Student: The target is a VOC domain-containing protein, with this sequence: MNLKLEAIIIPVADVDRAKKFYADTLGFRVDADLSRGGNSRIVQVTPPGSECSIQFGVGITPATPGTYQGTYLITTDIEATRADLVKRGVEVSEPYHFGPQGQTPGIDPQHTSYNSFLTFSDPDGNGWLIQEVKQRAPGR

The starting antibody Fv, numbered sequentially along each chain, is: VH: EVQLVQSGAEVKKPGSSVKVSCKASGYTFTSNRLHWVRQAPGQGLEWIGEIYTGEPDANYNQKFKDRATLTVDKSTSTAYMELSSLRSEDTAVYYCARLVILYHVKKVKVIWGQGTLVTVSS VL: DIQMTQSPSSVSASVGDRVTITCKASQGIAKRLAWYQQKPGKSPKLLIYAAGNLASGVPSRFSDSGSGTDFTLTISSLQPEDFATYFCQQTYDKPKTFGGGTKVEIK

Folding the sequences together gives this model.
Amino acid sequence: MNLKLEAIIIPVADVDRAKKFYADTLGFRVDADLSRGGNSRIVQVTPPGSECSIQFGVGITPATPGTYQGTYLITTDIEATRADLVKRGVEVSEPYHFGPQGQTPGIDPQHTSYNSFLTFSDPDGNGWLIQEVKQRAPGR
Amino acid sequence: EVQLVQSGAEVKKPGSSVKVSCKASGYTFTSNRLHWVRQAPGQGLEWIGEIYTGEPDANYNQKFKDRATLTVDKSTSTAYMELSSLRSEDTAVYYCARLVILYHVKKVKVIWGQGTLVTVSS
Amino acid sequence: DIQMTQSPSSVSASVGDRVTITCKASQGIAKRLAWYQQKPGKSPKLLIYAAGNLASGVPSRFSDSGSGTDFTLTISSLQPEDFATYFCQQTYDKPKTFGGGTKVEIK
């Protein structure tokens, strides 16, 4: 069996505002913006360098707008990524990591792969986590 | 402790300018946005604009775009709001503020400066 | 600009009363709404962010409801320290406009 994660659908209330956020603010590539009679619409955007895409639209999911949580984006430089997000106007969290005492404020001082995080939300409240990956675990 | 300390009260004549300072401490000044808000006596709050303090880039409420200027001095960790062509309706308390999101959108607080009263009168 | 209409402008209430304040946006703002408390001579204090998210240190007697255009702030049992002015703010689009405020006074 050879399956790949191709796209995820995120629930939004305002497709144009979501498109502006993901395409203009975050800089994701717009692959499609299609309307199908009536009020139907689907927009697909793709993070640069990713093969998995994000879809949002009208009539493409039963989920309540803003309820999607727990999706990760990765970066190789979380400090630079946070600075860029703040510069772009994204309300991004303070960085955090996990140490011997559990969840700890700040970037991991040793930049251990997978151990530094940020969070942000889109305009509807859908949540994203950014994780620093310096070196991928074996087989990834 | 994160603190925002603003300059003292000012009395100005119509047509002049005012520059309010906001000195930050307890965090990395250049890594965040600061917001400016005013409140006329007995009135509601009004958002003036915001500034990214790293590579300074300001966004303004269109109402203030032609009269307000937001700047920073990185060496002193101080942000400034200048309002020109002052009118009596500009009499207000001016606040600087910073949004803090602690590892989830559900752990949020806002740090406010103490406010600066600007009085515009003949 | 997104206009925020807040009602009532004032409420007279007694300690222990349930108080409800409403805020209406001129267009849909999803859950991008904040509530602030302000006492005379003081800076505003954040109560609720992104509708439904209680800020750090805020008592559980404060809650909100709503999405889209219609929002409410509820104080389930009014305490002496809750006599203040309350503001909503939309955080959906710039300028991040505020409601006109609701003054909660001792009856």

Tutor: Every structure and effect discussed here is a prediction from a structural model, plausible but unverified by measurement.

Student: Does heavy Tyr103Gly strengthen or weaken the complex with the target?

Tutor: It is predicted to strengthen it, and this variant becomes the parent, the design that further changes build on. In CDR-H3, the tyrosine rests against target Tyr96 and Gln103, and its backbone hydrogen-bonds to target Thr119. Glycine only grazes target Ser93, Glu94, Tyr96 and Thr119. Since less contact does better, the ring may cost more to accommodate than it gives back.

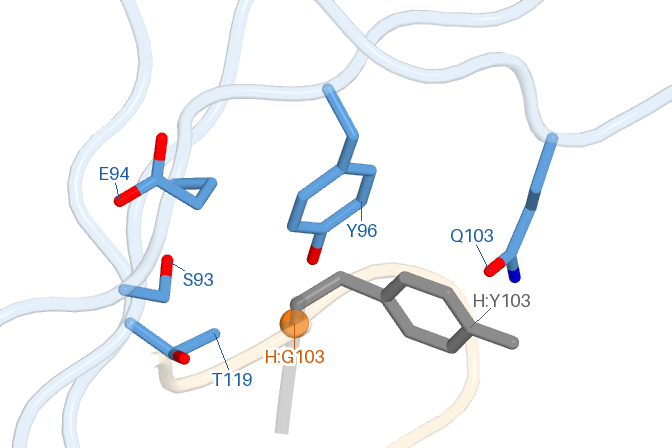
Heavy Tyr103Gly beside target Tyr96, Gln103 and Thr119, with the old side chain gray, the new residue orange and the target's residues blue. The close-ups each come from a single predicted structure, whose polar contacts are dashed; a bond that most other predictions lack is treated as absent in the text.

Student: Does heavy Arg33Trp together with heavy Tyr52Gln favour binding or disfavour it?

Tutor: The pair strongly disfavours predicted binding. In the parent, Arg33 of CDR-H1 hydrogen-bonds to the backbone of target Val86 and Lys87, while Tyr52 of CDR-H2 lies against those same helix residues. The variant cannot be placed reliably on the target, so its contacts are unknown, and this result alone cannot divide the blame.

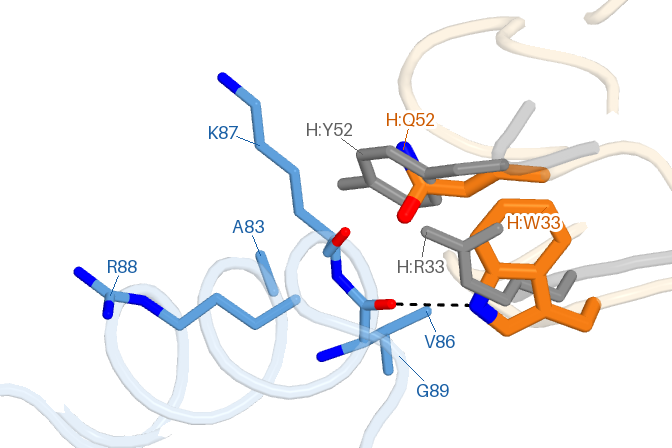
Heavy Arg33Trp and Tyr52Gln, with target Ala83, Val86 and Lys87.

Student: After heavy Gly103Phe, does the binder attach better than before?

Tutor: No, it is expected to attach far less well. Where glycine makes only glancing contact, phenylalanine presses against target Tyr96, Gln103 and Pro105, and neighbouring heavy His104 loses its contact with target Tyr96. A ring here seems to intrude on a surface the loop already uses.

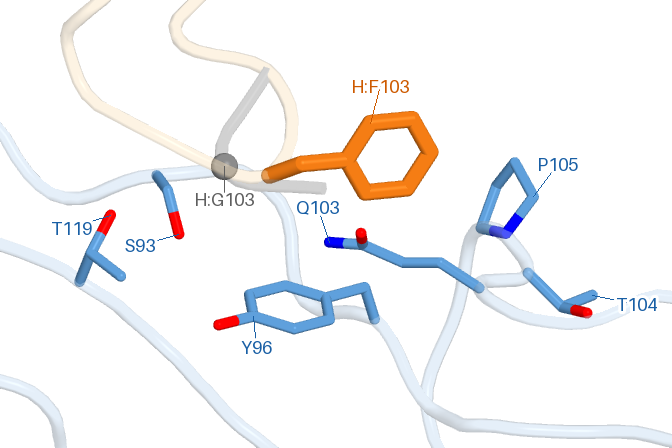
Heavy Gly103Phe, with target Tyr96, Gln103 and Pro105.

Student: Comment on whether heavy Arg33Leu favours or disfavours binding.

Tutor: It disfavours modelled binding by a wide margin. Leucine touches target Val86, but its side chain cannot donate arginine's hydrogen bonds to the backbone of target Val86 and Lys87, which may be the main cost. Heavy Tyr52 gains contact with target Ala83. Three links disappear elsewhere: salt bridges from heavy Glu55 to target Lys87 and from light Lys96 to target Glu91, and a hydrogen bond from light Tyr92 to target Asp14.

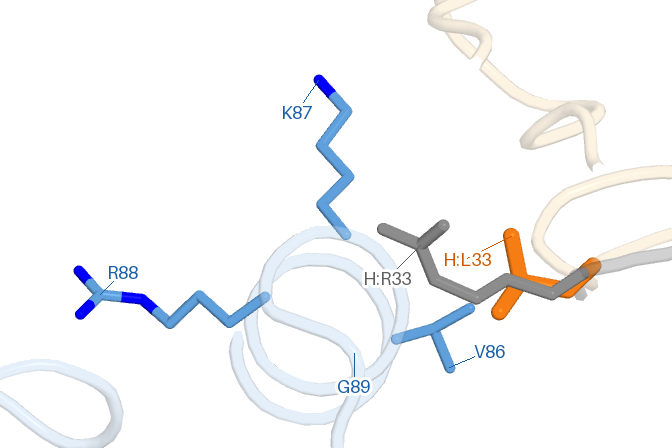
Heavy Arg33Leu, with target Val86, Lys87 and Gly89.

Student: Say we put heavy His104Leu into the binder. Gain, loss, or no real change in binding?

Tutor: A large predicted loss. This CDR-H3 histidine nestles against target Tyr96, Gln103 and Pro105, whereas leucine hardly reaches the first two. Light Tyr92 also loses its bond to target Asp14. Flat rings often sit well against tyrosine and proline, and a branched aliphatic group probably matches that surface poorly.

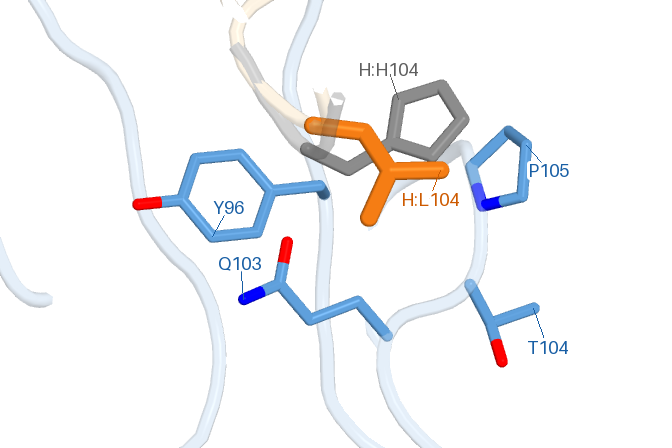
Heavy His104Leu, with target Tyr96, Gln103 and Pro105.

Student: How does the variant with heavy His104Met and light Arg32Trp compare with the parent in affinity?

Tutor: Its predicted affinity falls far short. It gives up both the histidine ring and the CDR-L1 arginine that forms a salt bridge with target Glu91. No trustworthy arrangement of the complex emerges, so I cannot say what the replacements touch. Either change, or both, could be responsible.

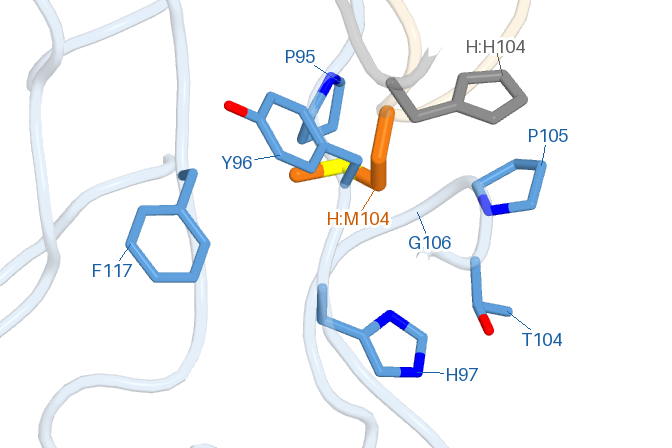
Heavy His104Met, with the variant laid onto the parent's pose, beside target Tyr96, Thr104 and Pro105.

Student: Does heavy Arg33Trp alone strengthen or weaken the complex?

Tutor: It does neither in the model, so the parent keeps arginine. Tryptophan retains the hydrogen bond to the backbone of target Val86 and lies against Val86 and Lys87, while heavy Ser31 and Tyr52 pick up contacts with target Ala83. The three links lost elsewhere with leucine vanish here too, so the backbone bond better explains the difference between them. This also suggests that the earlier pair suffers from heavy Tyr52Gln, alone or in combination with the tryptophan.

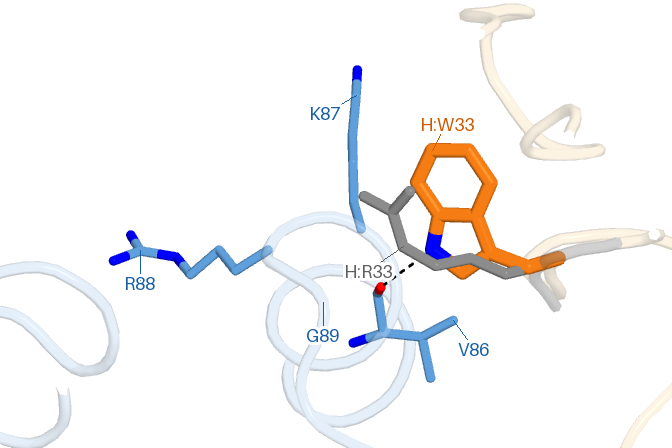
Heavy Arg33Trp, with target Val86, Lys87 and Gly89.

Student: Does heavy Gly103Arg favour binding or disfavour it?

Tutor: Disfavours it, by prediction. Arginine settles against target Tyr96 and Thr119, which glycine only brushes, and contacts appear elsewhere, including heavy His104 with target Thr104. These additions do not explain the decline, though it fits the idea that heavy position 103 tolerates bulk poorly.

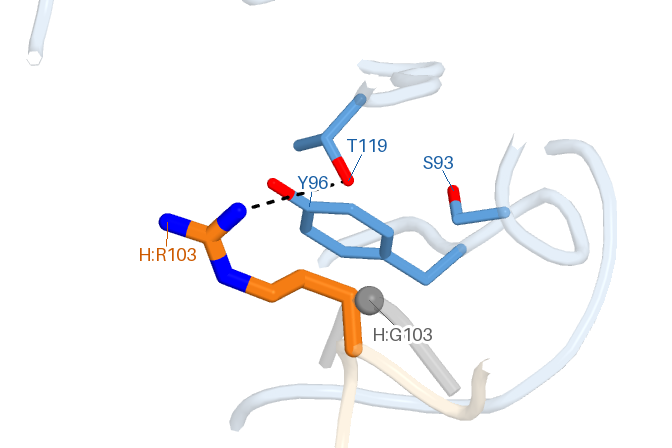
Heavy Gly103Arg, with target Ser93, Tyr96 and Thr119.

Student: With heavy Ile101Leu, does the binder attach better?

Tutor: No, it is predicted to attach less well. Both residues hold CDR-H3 against target Glu91 and Ser93 and share a backbone-to-backbone hydrogen bond with target Glu94. Leucine even adds target Val92, so the contacts give no clear reason. Perhaps isoleucine, branched close to the backbone, better supports an extended shape for that bond.

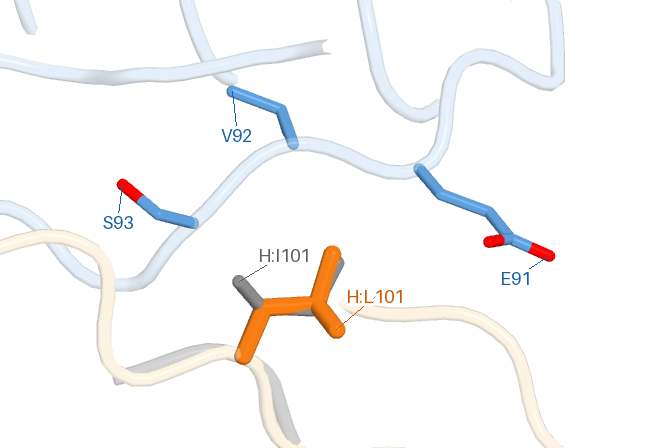
Heavy Ile101Leu, with target Glu91, Val92 and Ser93.

Student: Comment on whether heavy Leu102Lys with heavy Gly103Tyr favours or disfavours binding.

Tutor: It heavily disfavours computed binding. Lysine, like the CDR-H3 leucine it replaces, merely skims target Glu94 and forms no salt bridge. Tyrosine meets target Tyr96 and Pro105 and bonds through its backbone to target Thr119, while heavy His104 loses target Tyr96. The earlier variants make tyrosine the likelier culprit, but lysine's share is not isolated.

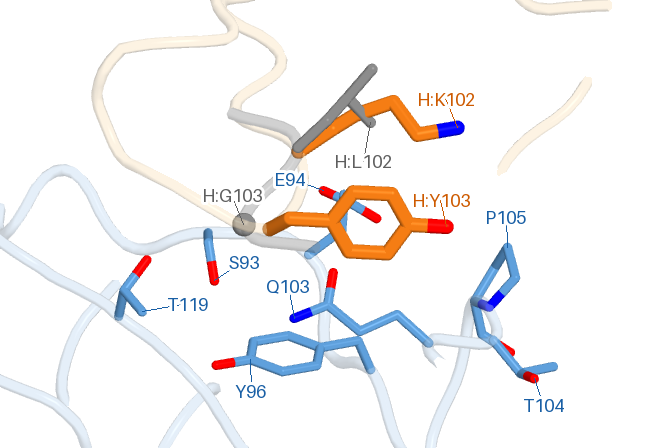
Heavy Leu102Lys and Gly103Tyr, with target Glu94, Tyr96, Pro105 and Thr119.

Student: Say we introduce heavy Ser31Asp. Gain, loss, or no real change?

Tutor: A predicted gain in binding, and this variant becomes the parent, keeping heavy Gly103. The CDR-H1 serine hydrogen-bonds through its backbone to target Arg82, whereas aspartate sits against target Ala83 in the same helix. A negative charge may suit the neighbourhood of target Arg82 and Lys87, although the aspartate shows no salt bridge.

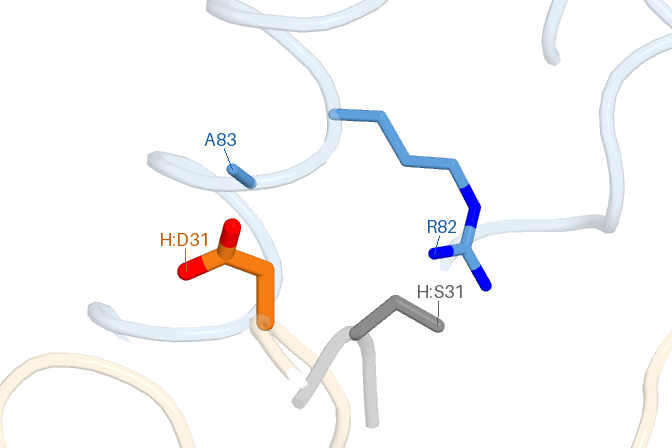
Heavy Ser31Asp, with target Arg82 and Ala83.

Student: On this parent, does heavy Gly103Phe strengthen or weaken the complex?

Tutor: It greatly weakens the modelled complex again. Phenylalanine replaces glycine's faint contacts with closer ones to target Tyr96 and Thr119. Heavy Leu102 gains target Glu94, but heavy Ile101 loses target Val92 and light Tyr92 loses its bond to target Asp14. Heavy His104 loses nothing this time, so bulk or reduced loop flexibility is a more consistent explanation than displacement of that histidine.

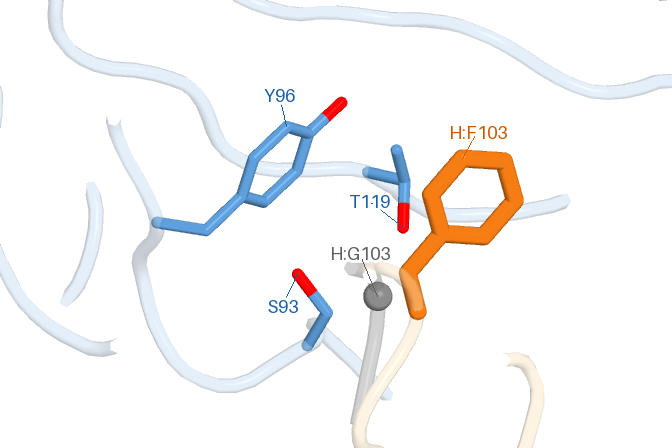
Heavy Gly103Phe, with target Ser93, Tyr96 and Thr119.

Student: Does light Tyr49Asn favour binding or disfavour it?

Tutor: It is expected to disfavour it. This framework tyrosine hydrogen-bonds to target Glu91, while asparagine finds no lasting contact with the target. It can donate hydrogen bonds too, but is probably too short to span the gap. The bond from heavy Asn32 to target Arg82 also goes.

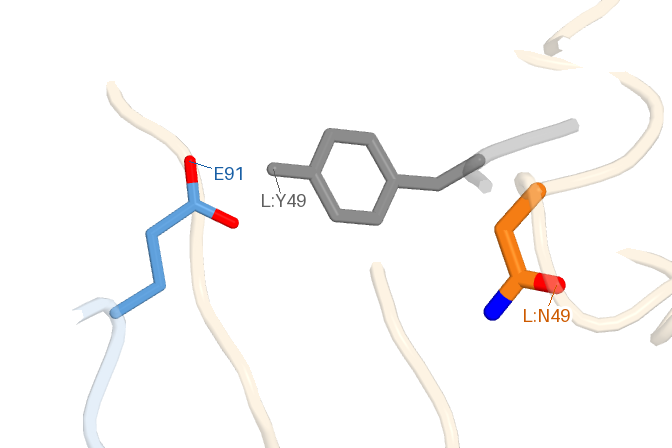
Light Tyr49Asn, with target Glu91.

Student: After heavy Asp31Leu, does the binder attach better than before?

Tutor: No, much less well in the prediction. Leucine exchanges aspartate's contact with target Ala83 for a backbone hydrogen bond to target Arg82, as serine has. That bond needs no particular side chain, and the likely cost is putting a greasy group in place of a negative one beside a positively charged helix.

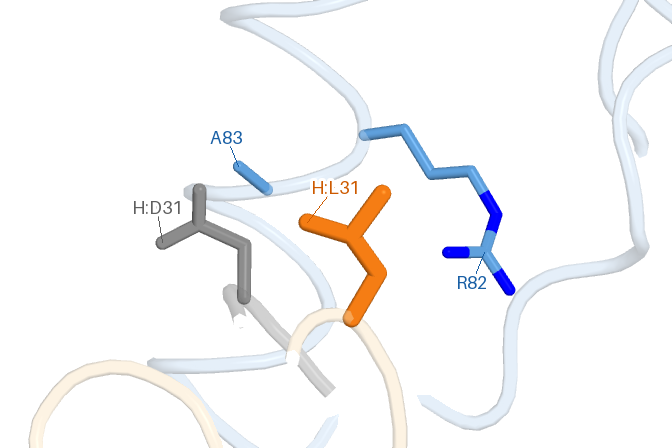
Heavy Asp31Leu, with target Arg82 and Ala83.

Student: How does the variant with heavy Asp31Glu and heavy Leu102Arg compare with the parent in affinity?

Tutor: It falls short in computed affinity. Glutamate keeps the charge but trades the target Ala83 contact for a backbone bond to target Arg82. Arginine lies closer against target Glu94 than leucine does, without a salt bridge. Nearby, heavy His104 gains hydrogen bonds to target Tyr96 and Gln103 but leaves Pro105. The longer acid or the rearranged loop might be at fault, and this variant cannot separate them.

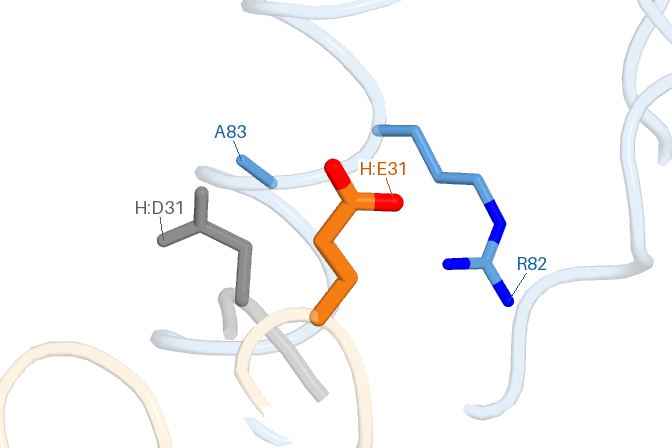
Heavy Asp31Glu, with target Arg82 and Ala83.

Student: Comment on whether heavy Asn32Asp favours or disfavours binding.

Tutor: It disfavours predicted binding. The CDR-H1 asparagine hydrogen-bonds to target Arg82. Aspartate loses that bond and ends up near target Glu94, where the like charges presumably repel, and light Tyr92 loses its bond to target Asp14. An acid can thus suit one position and be unwelcome at the next.

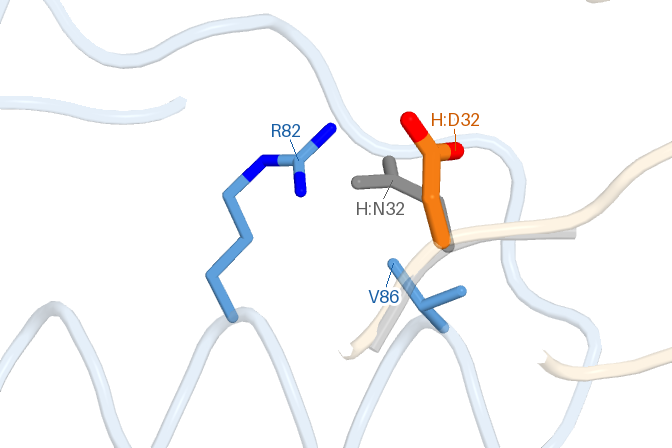
Heavy Asn32Asp, with target Arg82 and Val86.

Student: Say we combine heavy Gly103Ser with light Tyr92Met. Gain, loss, or no real change?

Tutor: A gain in modelled binding, and both changes are kept. Serine turns glycine's passing touches into firm contact with target Tyr96 and Thr119, and hydrogen-bonds to the latter with little added bulk. In CDR-L3, methionine gives up tyrosine's bond to target Asp14, stays against target Arg17 and reaches target Pro123. Light Arg32 also gains a bond to the backbone of target Ser121. Neither change can take the credit alone.

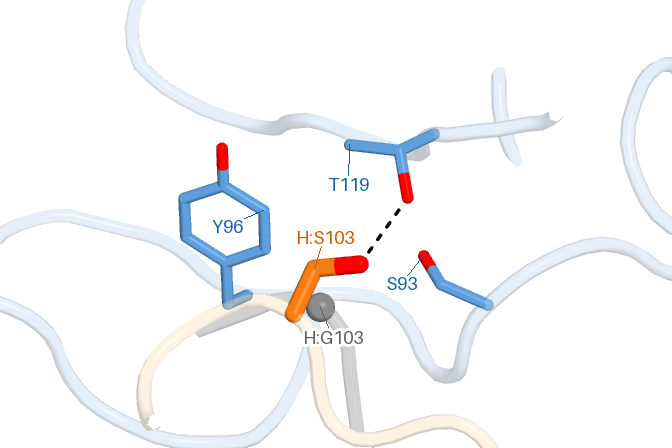
Heavy Gly103Ser, with target Ser93, Tyr96 and Thr119.

Student: Which design comes out best overall?

Tutor: That last variant, which differs from the start by heavy Ser31Asp, heavy Tyr103Ser and light Tyr92Met. It is predicted to bind far better than the start, with a confidently modelled interface. Its sequence is: VH: EVQLVQSGAEVKKPGSSVKVSCKASGYTFTDNRLHWVRQAPGQGLEWIGEIYTGEPDANYNQKFKDRATLTVDKSTSTAYMELSSLRSEDTAVYYCARLVILSHVKKVKVIWGQGTLVTVSS VL: DIQMTQSPSSVSASVGDRVTITCKASQGIAKRLAWYQQKPGKSPKLLIYAAGNLASGVPSRFSDSGSGTDFTLTISSLQPEDFATYFCQQTMDKPKTFGGGTKVEIK

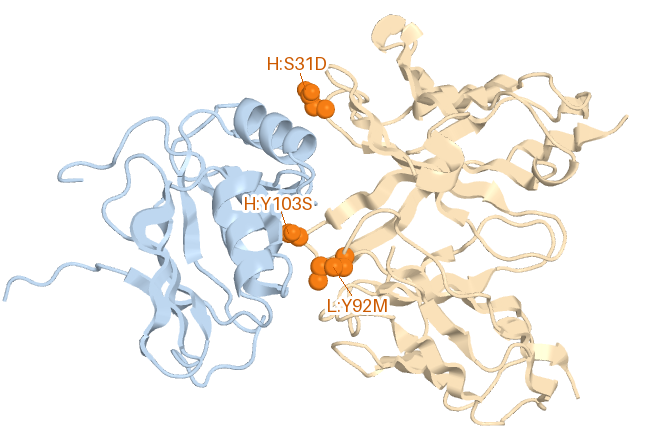
The whole final complex, with the target pale blue, the binder pale orange and the side chains that differ from the start as orange spheres.

Student: What does this target want from a binder?

Tutor: At the target helix running through Arg82 to Lys87, the predictions favour a short acid at heavy 31 and neutral asparagine at heavy 32. In the best design, heavy Asp31 both touches target Ala83 and bonds through its backbone to Arg82. Heavy 33 appears to need a donor that reaches the target backbone, either arginine or tryptophan, with heavy Tyr52 alongside.

Along CDR-H3, they favour isoleucine at heavy 101, pairing backbones with target Glu94, which also forms a salt bridge with heavy Arg98. Heavy 103 does best small, as glycine or as serine in the company of light Met92. Heavy His104 supplies the ring against target Tyr96, Gln103 and Pro105.

On the light chain, the favoured design surrounds target Glu91 with positive Arg32 and Lys96 and the hydrogen-bonding Tyr49, though only the tyrosine is varied alone. Light Met92 covers target Arg17 and Pro123.

The predictions argue against bulk at heavy 103, leucine at heavy 31, 33, 101 or 104, an acid at heavy 32, and shortening light Tyr49. They also caution against judging a change by added contact, since several variants touch more of the target and still fare worse.